# Editing a minibinder against a DUF616 protein

The target is a DUF616 domain-containing protein from Paenibacillus alvei.

Target sequence: MVRESLREHPIAIFKHPFRDCIYKEAEEVARLKFDYAPVIEQQMEAYRKADYPQDNGLVASGLMVCSHQDPKVIQLMQQWRDEIEALSKRDQLSFNYVFWKNQEKYAVIEDDIFKHPCFQYRHHVLC

Starting binder: QRYRVKLDPGENFARVYDEDDDEELFAFVFSRNYLRDYMRQLTRDDEDVEVVSLPFTVRIDEDLVFRLFIEISLDDDDPYFRVRVERLDRDDQ

The two are predicted to dock like this:
């Protein structure tokens, strides 16, 4: 159940099931070679110089709910897109930074679509 | 159904409308490939699974809450992505 609403926050998104730090996620992305490691390190060093904190949240960016006509949402999404274009293509590495930089918060969708009870996604082929 | 879901082609973007006044209530952005690949991984030991439904709940406002069902085809020959939406009554929240 989502406790906070889109009335209160521009975006609702899922929390990452295993990690809550973009710096720790960057280490995993580089280790697994999901993107070019020098670009990832450049990005994380820039965030450290901006004093972005450790353990400051991590989203699961496969699904996001928004009031997409809201000017704040449009602005945040453009900044996020610019970050992905200029730096790592792993959008999870920049999302929390963009919100932090803009002093914006997002609503967390408490349902965990990547864990139980999402495993009740059985054979709905006949639905 | 009172609420209509409109999927934008090629954008991985869905908009939910109130059918009575054609007012857009909210939208969501998703990666079809990400969600489908993840669901394949979770169901790889069950070869009979062809479609997965992912339920979740979104609160738009204090009294406006939706249950969404994202249906994902795992069949490479019939790849589709559907969204159904139901409004929850206050008692169901």
């Amino acid at each position: 159940m989502v406790r906070e609403s889109l009335r209160e926050h521009p975006i609702a998104i899922f929390k990452h099931p295993f990690r809550d730090c973009i710096y720790k996620e960057a280490e995993e992305v580089a280790r697994l070679k999901f993107d070019y490691a020098p670009v990832i390190e450049q990005q994380m060093e820039a965030y450290r110089k901006a004093d972005y904190p450790q353990d400051n949240g991590l989203v699961a960016s496969g699904l996001m709910v928004c009031s997409h006509q809201d000017p704040k949402v449009i602005q945040l999404m453009q900044q996020w897109r610019d970050e992905i274009e200029a730096l790592s293509k792993r959008d999870q590495l920049s999302f929390n930074y963009v919100f932090w930089k803009n002093q914006e918060k997002y609503a967390v969708i408490e349902d965990d679509i990547f864990k139980h009870p999402c495993f009740q996604y059985r054979h709905h082929v006949l639905c | 159904q009172r609420y209509r879901v409109k999927l934008d082609p090629g954008e991985n973007f869905a908009r939910v409308y109130d059918e009575d006044d054609d007012e857009e209530l909210f939208a969501f952005v998703f990666s079809r490939n990400y969600l489908r690949d993840y669901m394949r991984q979770l169901t790889r030991d069950d070869e009979d699974v062809e479609v997965v439904s992912l339920p979740f709940t979104v609160r738009i406002d204090e009294d406006l809450v939706f249950r969404l069902f994202i249906e994902i085809s795992l069949d490479d020959d019939d790849p589709y992505f559907r969204v159904r939406v139901e409004r929850l009554d206050r008692d169901d929240q």

All structures and effects on binding described here are computed estimates, untested by experiment.

## The helix and the strands beside it

Problem: The starting binder is the first parent, the design to beat. With R15H, L35T and Q93D, does predicted binding go up, down or stay flat?

Solution: Down, so the parent stays. In the parent, Arg15 rests against target His68, Leu35 in the helix meets target Phe114, and the terminal Gln93 grazes target Met1. The new design cannot be placed reliably. A small, polar threonine may suit the aromatic ring less well than leucine, but the edits cannot be separated.

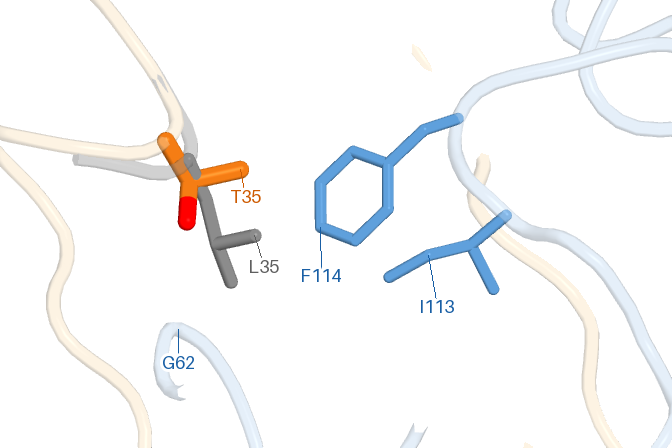
L35T overlaid on the parent's pose near target Gly62, Ile113 and Phe114, with the old side chain gray, the new one orange and target residues blue. Throughout, dashed lines are the polar contacts of just the one model drawn; the description keeps to bonds found in a majority of the models.

Problem: Is a design with V52I and R59E expected to at least match the parent?

Solution: No, it falls short and is dropped. Binder Val52 has no lasting contact. Its strand neighbour Arg59 hydrogen-bonds to the backbone of target Val2, lies against Ser5 and pairs backbones with Leu6. Glutamate cannot donate that side-chain bond, which may matter, although the design's position is too uncertain to tell.

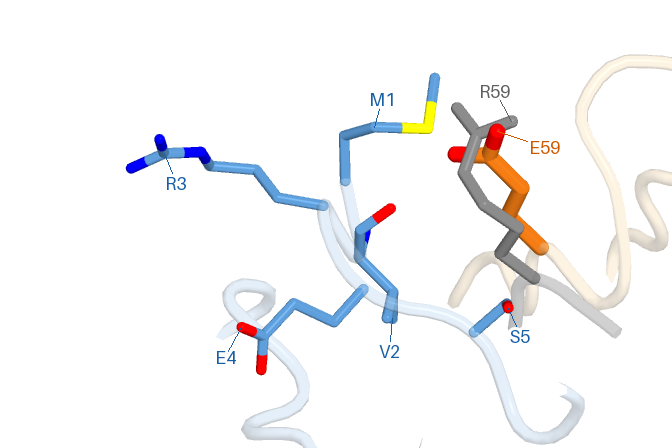
R59E overlaid on the parent's pose beside target Met1 through Ser5.

Problem: Is E71V predicted to strengthen or weaken binding?

Solution: To weaken it, and the parent is kept. Binder Glu71 sits on a strand with no persistent link to the target, yet the valine design finds no dependable binding position. The contacts do not explain this result.

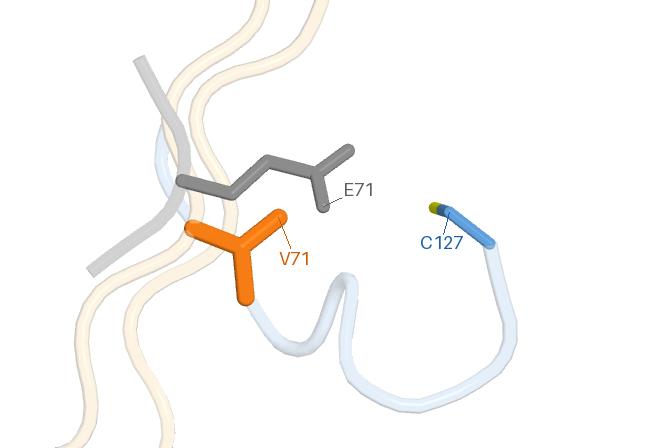
E71V overlaid on the parent's pose near target Cys127.

Problem: Is L54M worth pursuing for binding?

Solution: No, it is predicted to bind worse. Leu54, on a binder strand, only brushes target Ile113. Methionine is also hydrophobic, though longer and more flexible, and its placement is unresolved. So light a contact offers no clear explanation.

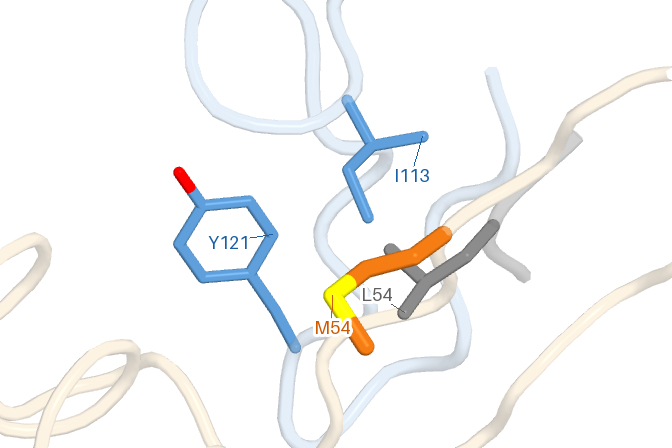
L54M with target Ile113 and Tyr121.

## The pairing strand and its surroundings

Problem: Do R15K, F28R and L42V enhance binding?

Solution: No, predicted binding is diminished, and all are discarded. In the parent, Arg15 touches target His68, Phe28 covers target Leu63 and Val65, and helical Leu42 skims target Phe114. No trustworthy pose emerges. Putting a charge against that hydrophobic strand is a plausible cost, but F28R is not tested alone.

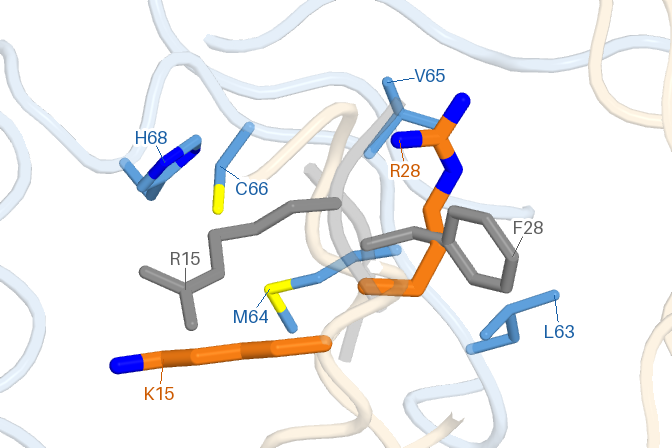
F28R and R15K with target Leu63 through Cys66 and His68.

Problem: How would you characterise the effect of M39V, V51I and T57F?

Solution: Unfavourable: modelled binding suffers, and the parent stands. Binder Met39 has no regular contact, and Val51 just reaches target His123. Binder Thr57 lies against target Met1 and makes a hydrogen bond involving backbone with Asp111. Phenylalanine might crowd that spot, but without a reliable pose no edit can be blamed.

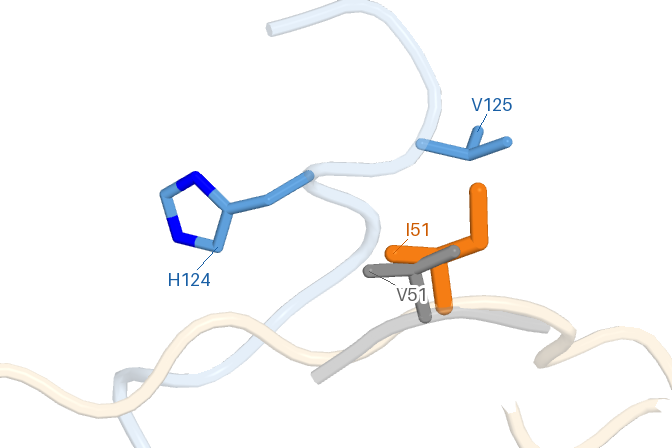
V51I overlaid on the parent's pose near target His124 and Val125.

Problem: With R15H and R59E together, is predicted binding up, down or flat?

Solution: Down, so neither is kept. The binder gives up the arginines that meet target His68 and the target's N-terminal stretch, and its placement becomes uncertain. Glu59 would also sit close in sequence to the acidic Glu4 on the target segment it pairs with. Both edits have appeared before, but only in combinations, so their separate costs remain unknown.

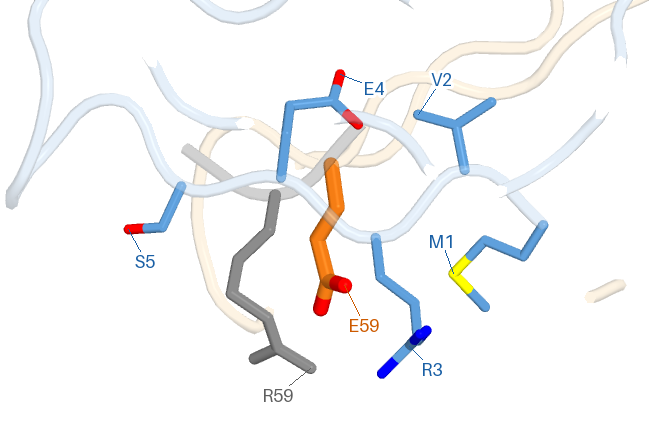
R59E beside target Met1 through Ser5.

Problem: Does a design carrying S31Y and I60L clear the bar set by the parent?

Solution: No, it is predicted to fall below it and is set aside. Binder Ser31, just past the pairing strand, shares a backbone hydrogen bond with target Gly62. Binder Ile60 leans on target Leu6 and bonds to the Arg7 backbone. Tyrosine may be too bulky for so close an approach, and leucine favours strands less than isoleucine, but no convincing pose is available to test either idea.

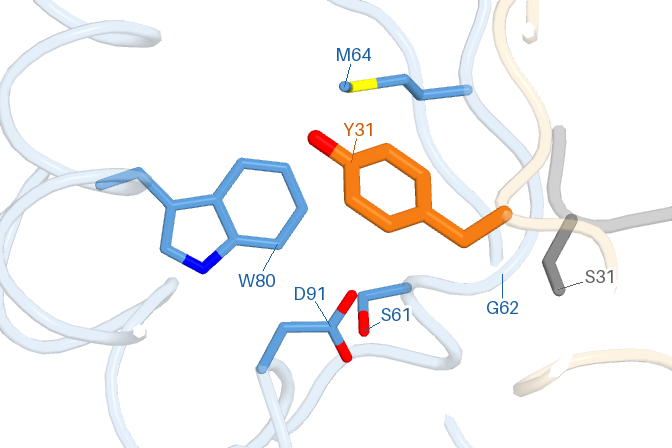
S31Y with target Ser61, Gly62, Met64, Trp80 and Asp91.

## A loop and the hydrophobic centre

Problem: Should E50P strengthen or weaken binding?

Solution: It is predicted to strengthen it, and this design becomes the parent. Glu50, in a binder loop, has no stable contact, whereas Pro50 nestles against target Tyr121 and Arg122. Elsewhere, binder Asp37 gains a salt bridge to target Arg90 and binder Tyr38 meets target Pro17, while binder Ile70 leaves target Leu63. Proline restricts the backbone, so it may help both by offering a nonpolar ring and by steadying the loop.

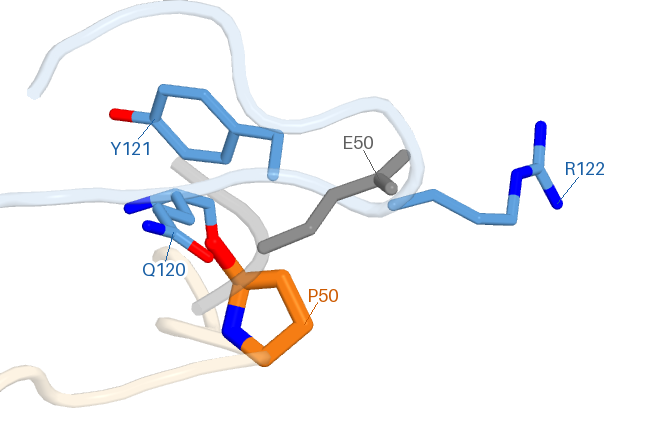
E50P with target Gln120, Tyr121 and Arg122, the earlier binder overlaid on the new pose.

Problem: Are A27I and V51A worth taking further?

Solution: No, predicted binding is far worse. Binder Ala27 pairs its backbone with target Cys66 and tucks against His68, while binder Val51 only grazes target Gln120. The design has no credible pose. A branched side chain at 27 could hold the paired strands apart, though V51A may contribute too.

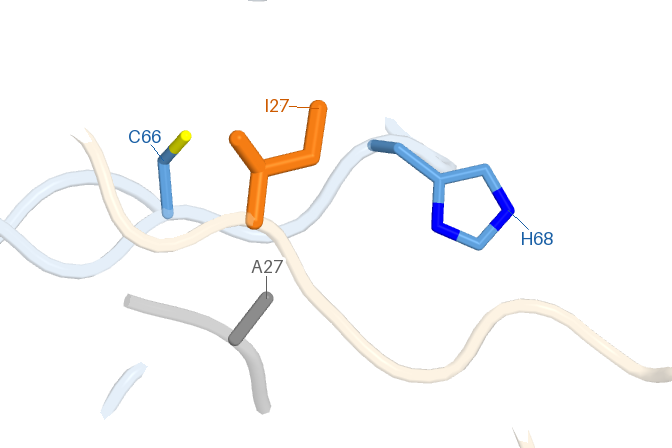
A27I with target Cys66 and His68.

Problem: Is binding enhanced by F56N?

Solution: No, it is greatly diminished in the prediction, and Phe56 stays. This binder strand residue sits among target Phe14, Leu63, Val65, Ile109 and Asp111, a mostly hydrophobic patch. With asparagine, the binder cannot be positioned with confidence. A small polar amide probably leaves the patch unfilled and finds few hydrogen-bond partners there.

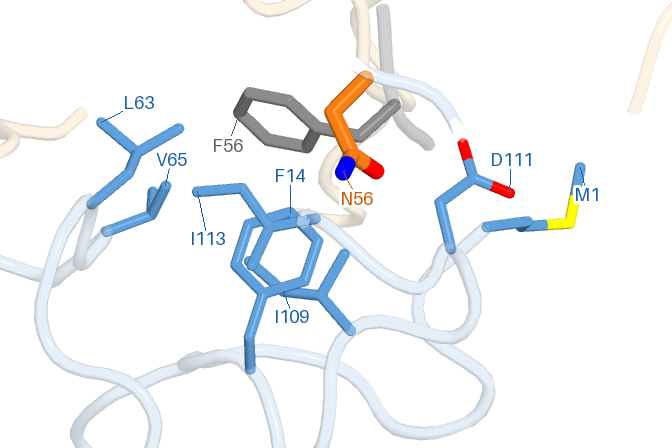
F56N with target residues including Phe14, Leu63, Val65, Ile109 and Asp111.

## The polar rim and the strand edge

Problem: What effect do S31T and Y34K have on binding?

Solution: An unfavourable one in the model, so the parent remains. Binder Thr31 keeps serine's backbone bond to target Gly62. Tyr34, in the binder's helix, spreads across target Ala60, Ser61, Gly62, Arg90 and Gln92, and hydrogen-bonds to Gln92. Lysine trades this for a hydrogen bond to Ser61 and a salt bridge to Asp91.

Binder Val51 and Ser53 gain backbone bonds to target Gln120 and Cys118, and binder Ile70 regains target Leu63. However, the binder loses its Asp37 bridge to Arg90, its Tyr38 contact with Pro17 and its Phe56 contact with Val65. The new polar bonds apparently do not repay the lost coverage, although S31T may share the cost.

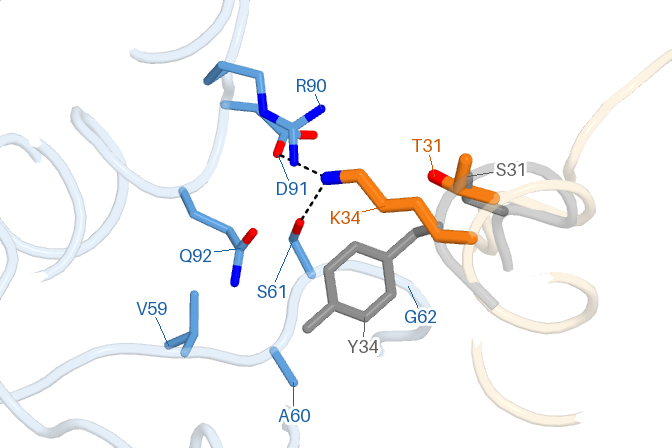
Y34K and S31T with target Val59 through Gly62 and Arg90 through Gln92.

Problem: Do R15S, E24N and V58G send predicted binding up or down, or leave it flat?

Solution: Sharply down, and the design is dropped. In the parent, Arg15 and the loop residue Glu24 both touch target His68, Glu24 with a hydrogen bond, while Val58 contacts target Val65. The new pose is unreliable. Glycine removes a hydrophobic side chain and tends to loosen strands, making V58G one suspect among the three.

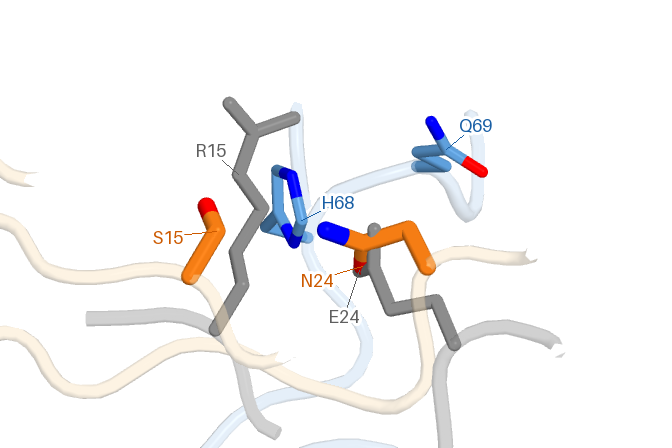
E24N and R15S with target His68 and Gln69.

Problem: Can a design with F13M, D61E and Q93E hold its own against the parent?

Solution: Yes, it is predicted to surpass it, and becomes the new parent. Binder Met13 touches target His68 as phenylalanine did, and binder Glu61 preserves aspartate's contact and salt bridge with target Arg7. Position 93 stays free of the target.

Nearby packing shifts: binder Phe28 and Leu35 take over target Leu63 from Phe30 and Phe56. Binder Leu54 reaches target Phe14, and Leu35 leaves target Gly62. Since the edited positions keep their partners, the contacts do not reveal which edit helps.

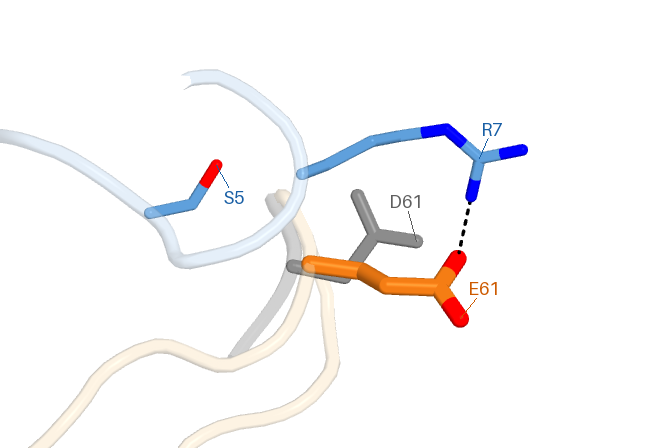
D61E with target Ser5 and Arg7.

Problem: Is A27M expected to tighten or weaken binding?

Solution: To weaken it greatly, so alanine is retained. Methionine replaces the small binder residue that pairs with target Cys66 beside His68, and no dependable pose results. This edit stands alone and, together with the A27I design, suggests little room for a larger side chain, branched or flexible.

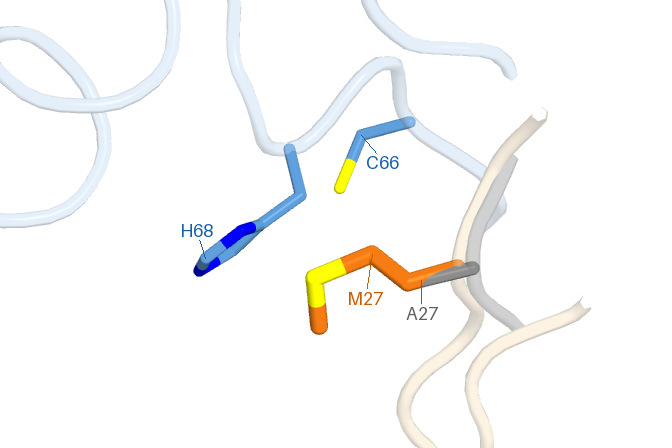
A27M with target Cys66 and His68.

Problem: Are Y38E and V51L worth pursuing for binding?

Solution: Yes, the design is predicted to bind better, and both are kept. In the parent's helix, Tyr38 rests against target Ile113. Glu38 instead forms a salt bridge with target Arg90, joining binder Asp37. Position 51 makes no sustained contact as valine or leucine.

Binder Ser31 gains a hydrogen bond to target Asp91, Glu24 meets target Gln69, and Leu35 returns to target Gly62. The binder loses Arg15's contact with His68, Pro50's with Arg122 and Arg59's bond to Val2. Charge pairing with Arg90 is a plausible benefit, but it cannot be separated from V51L.

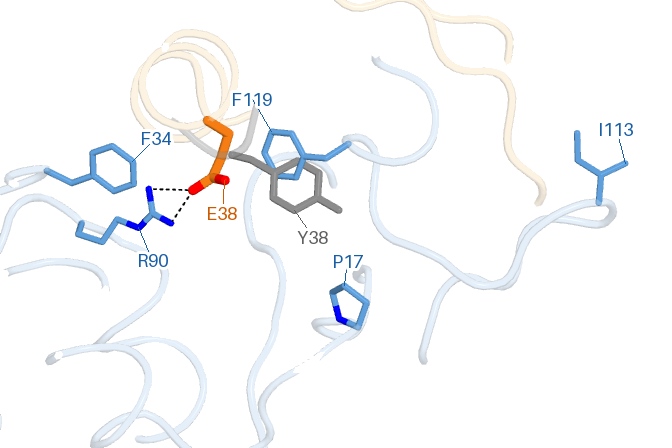
Y38E with target Pro17, Phe34, Arg90, Ile113 and Phe119.

## What this target wants from a binder

The best design carries E50P, F13M, D61E, Q93E, Y38E and V51L. It is predicted to bind far better than the starting binder, with a confidently modelled interface.

Final binder: QRYRVKLDPGENMARVYDEDDDEELFAFVFSRNYLRDEMRQLTRDDEDVPLVSLPFTVRIEEDLVFRLFIEISLDDDDPYFRVRVERLDRDDE

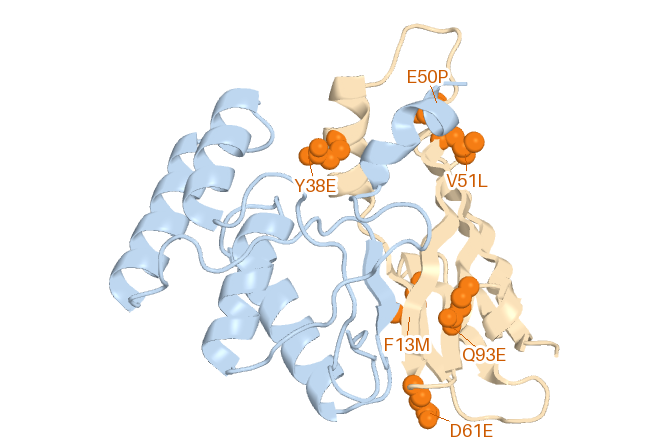
The final complex, with the target pale blue, the binder pale orange and side chains that differ from the start as orange spheres.

The predictions favour a binder that pairs backbone with backbone. Binder Ala27, Val29 and Ser31 bond to target Cys66, Met64 and Gly62, while binder Arg59 and Ile60 run along target Leu6 and Arg7. Position 27 appears to need a small side chain.

They also favour hydrophobic cover for target Leu63 and Val65, supplied by binder Phe26, Phe28, Leu35, Leu54, Phe56, Val58 and Ile70. The clearest evidence is for a large nonpolar residue at 56, which also reaches target Phe14 and Ile109.

At the rim, the favoured design has a broad aromatic ring at binder position 34, acids at 37 and 38 facing target Arg90, and an acid at 61 facing target Arg7. Proline at 50 helps when introduced, although its direct contacts fade in the final model.

The predictions argue most firmly against bulk at binder position 27 and a small polar residue at 56, and also against Met54 and Val71, for reasons the contacts leave unclear. Charge at 28, lysine at 34, glycine at 58 and glutamate at 59 deserve caution, though each is seen only alongside other edits.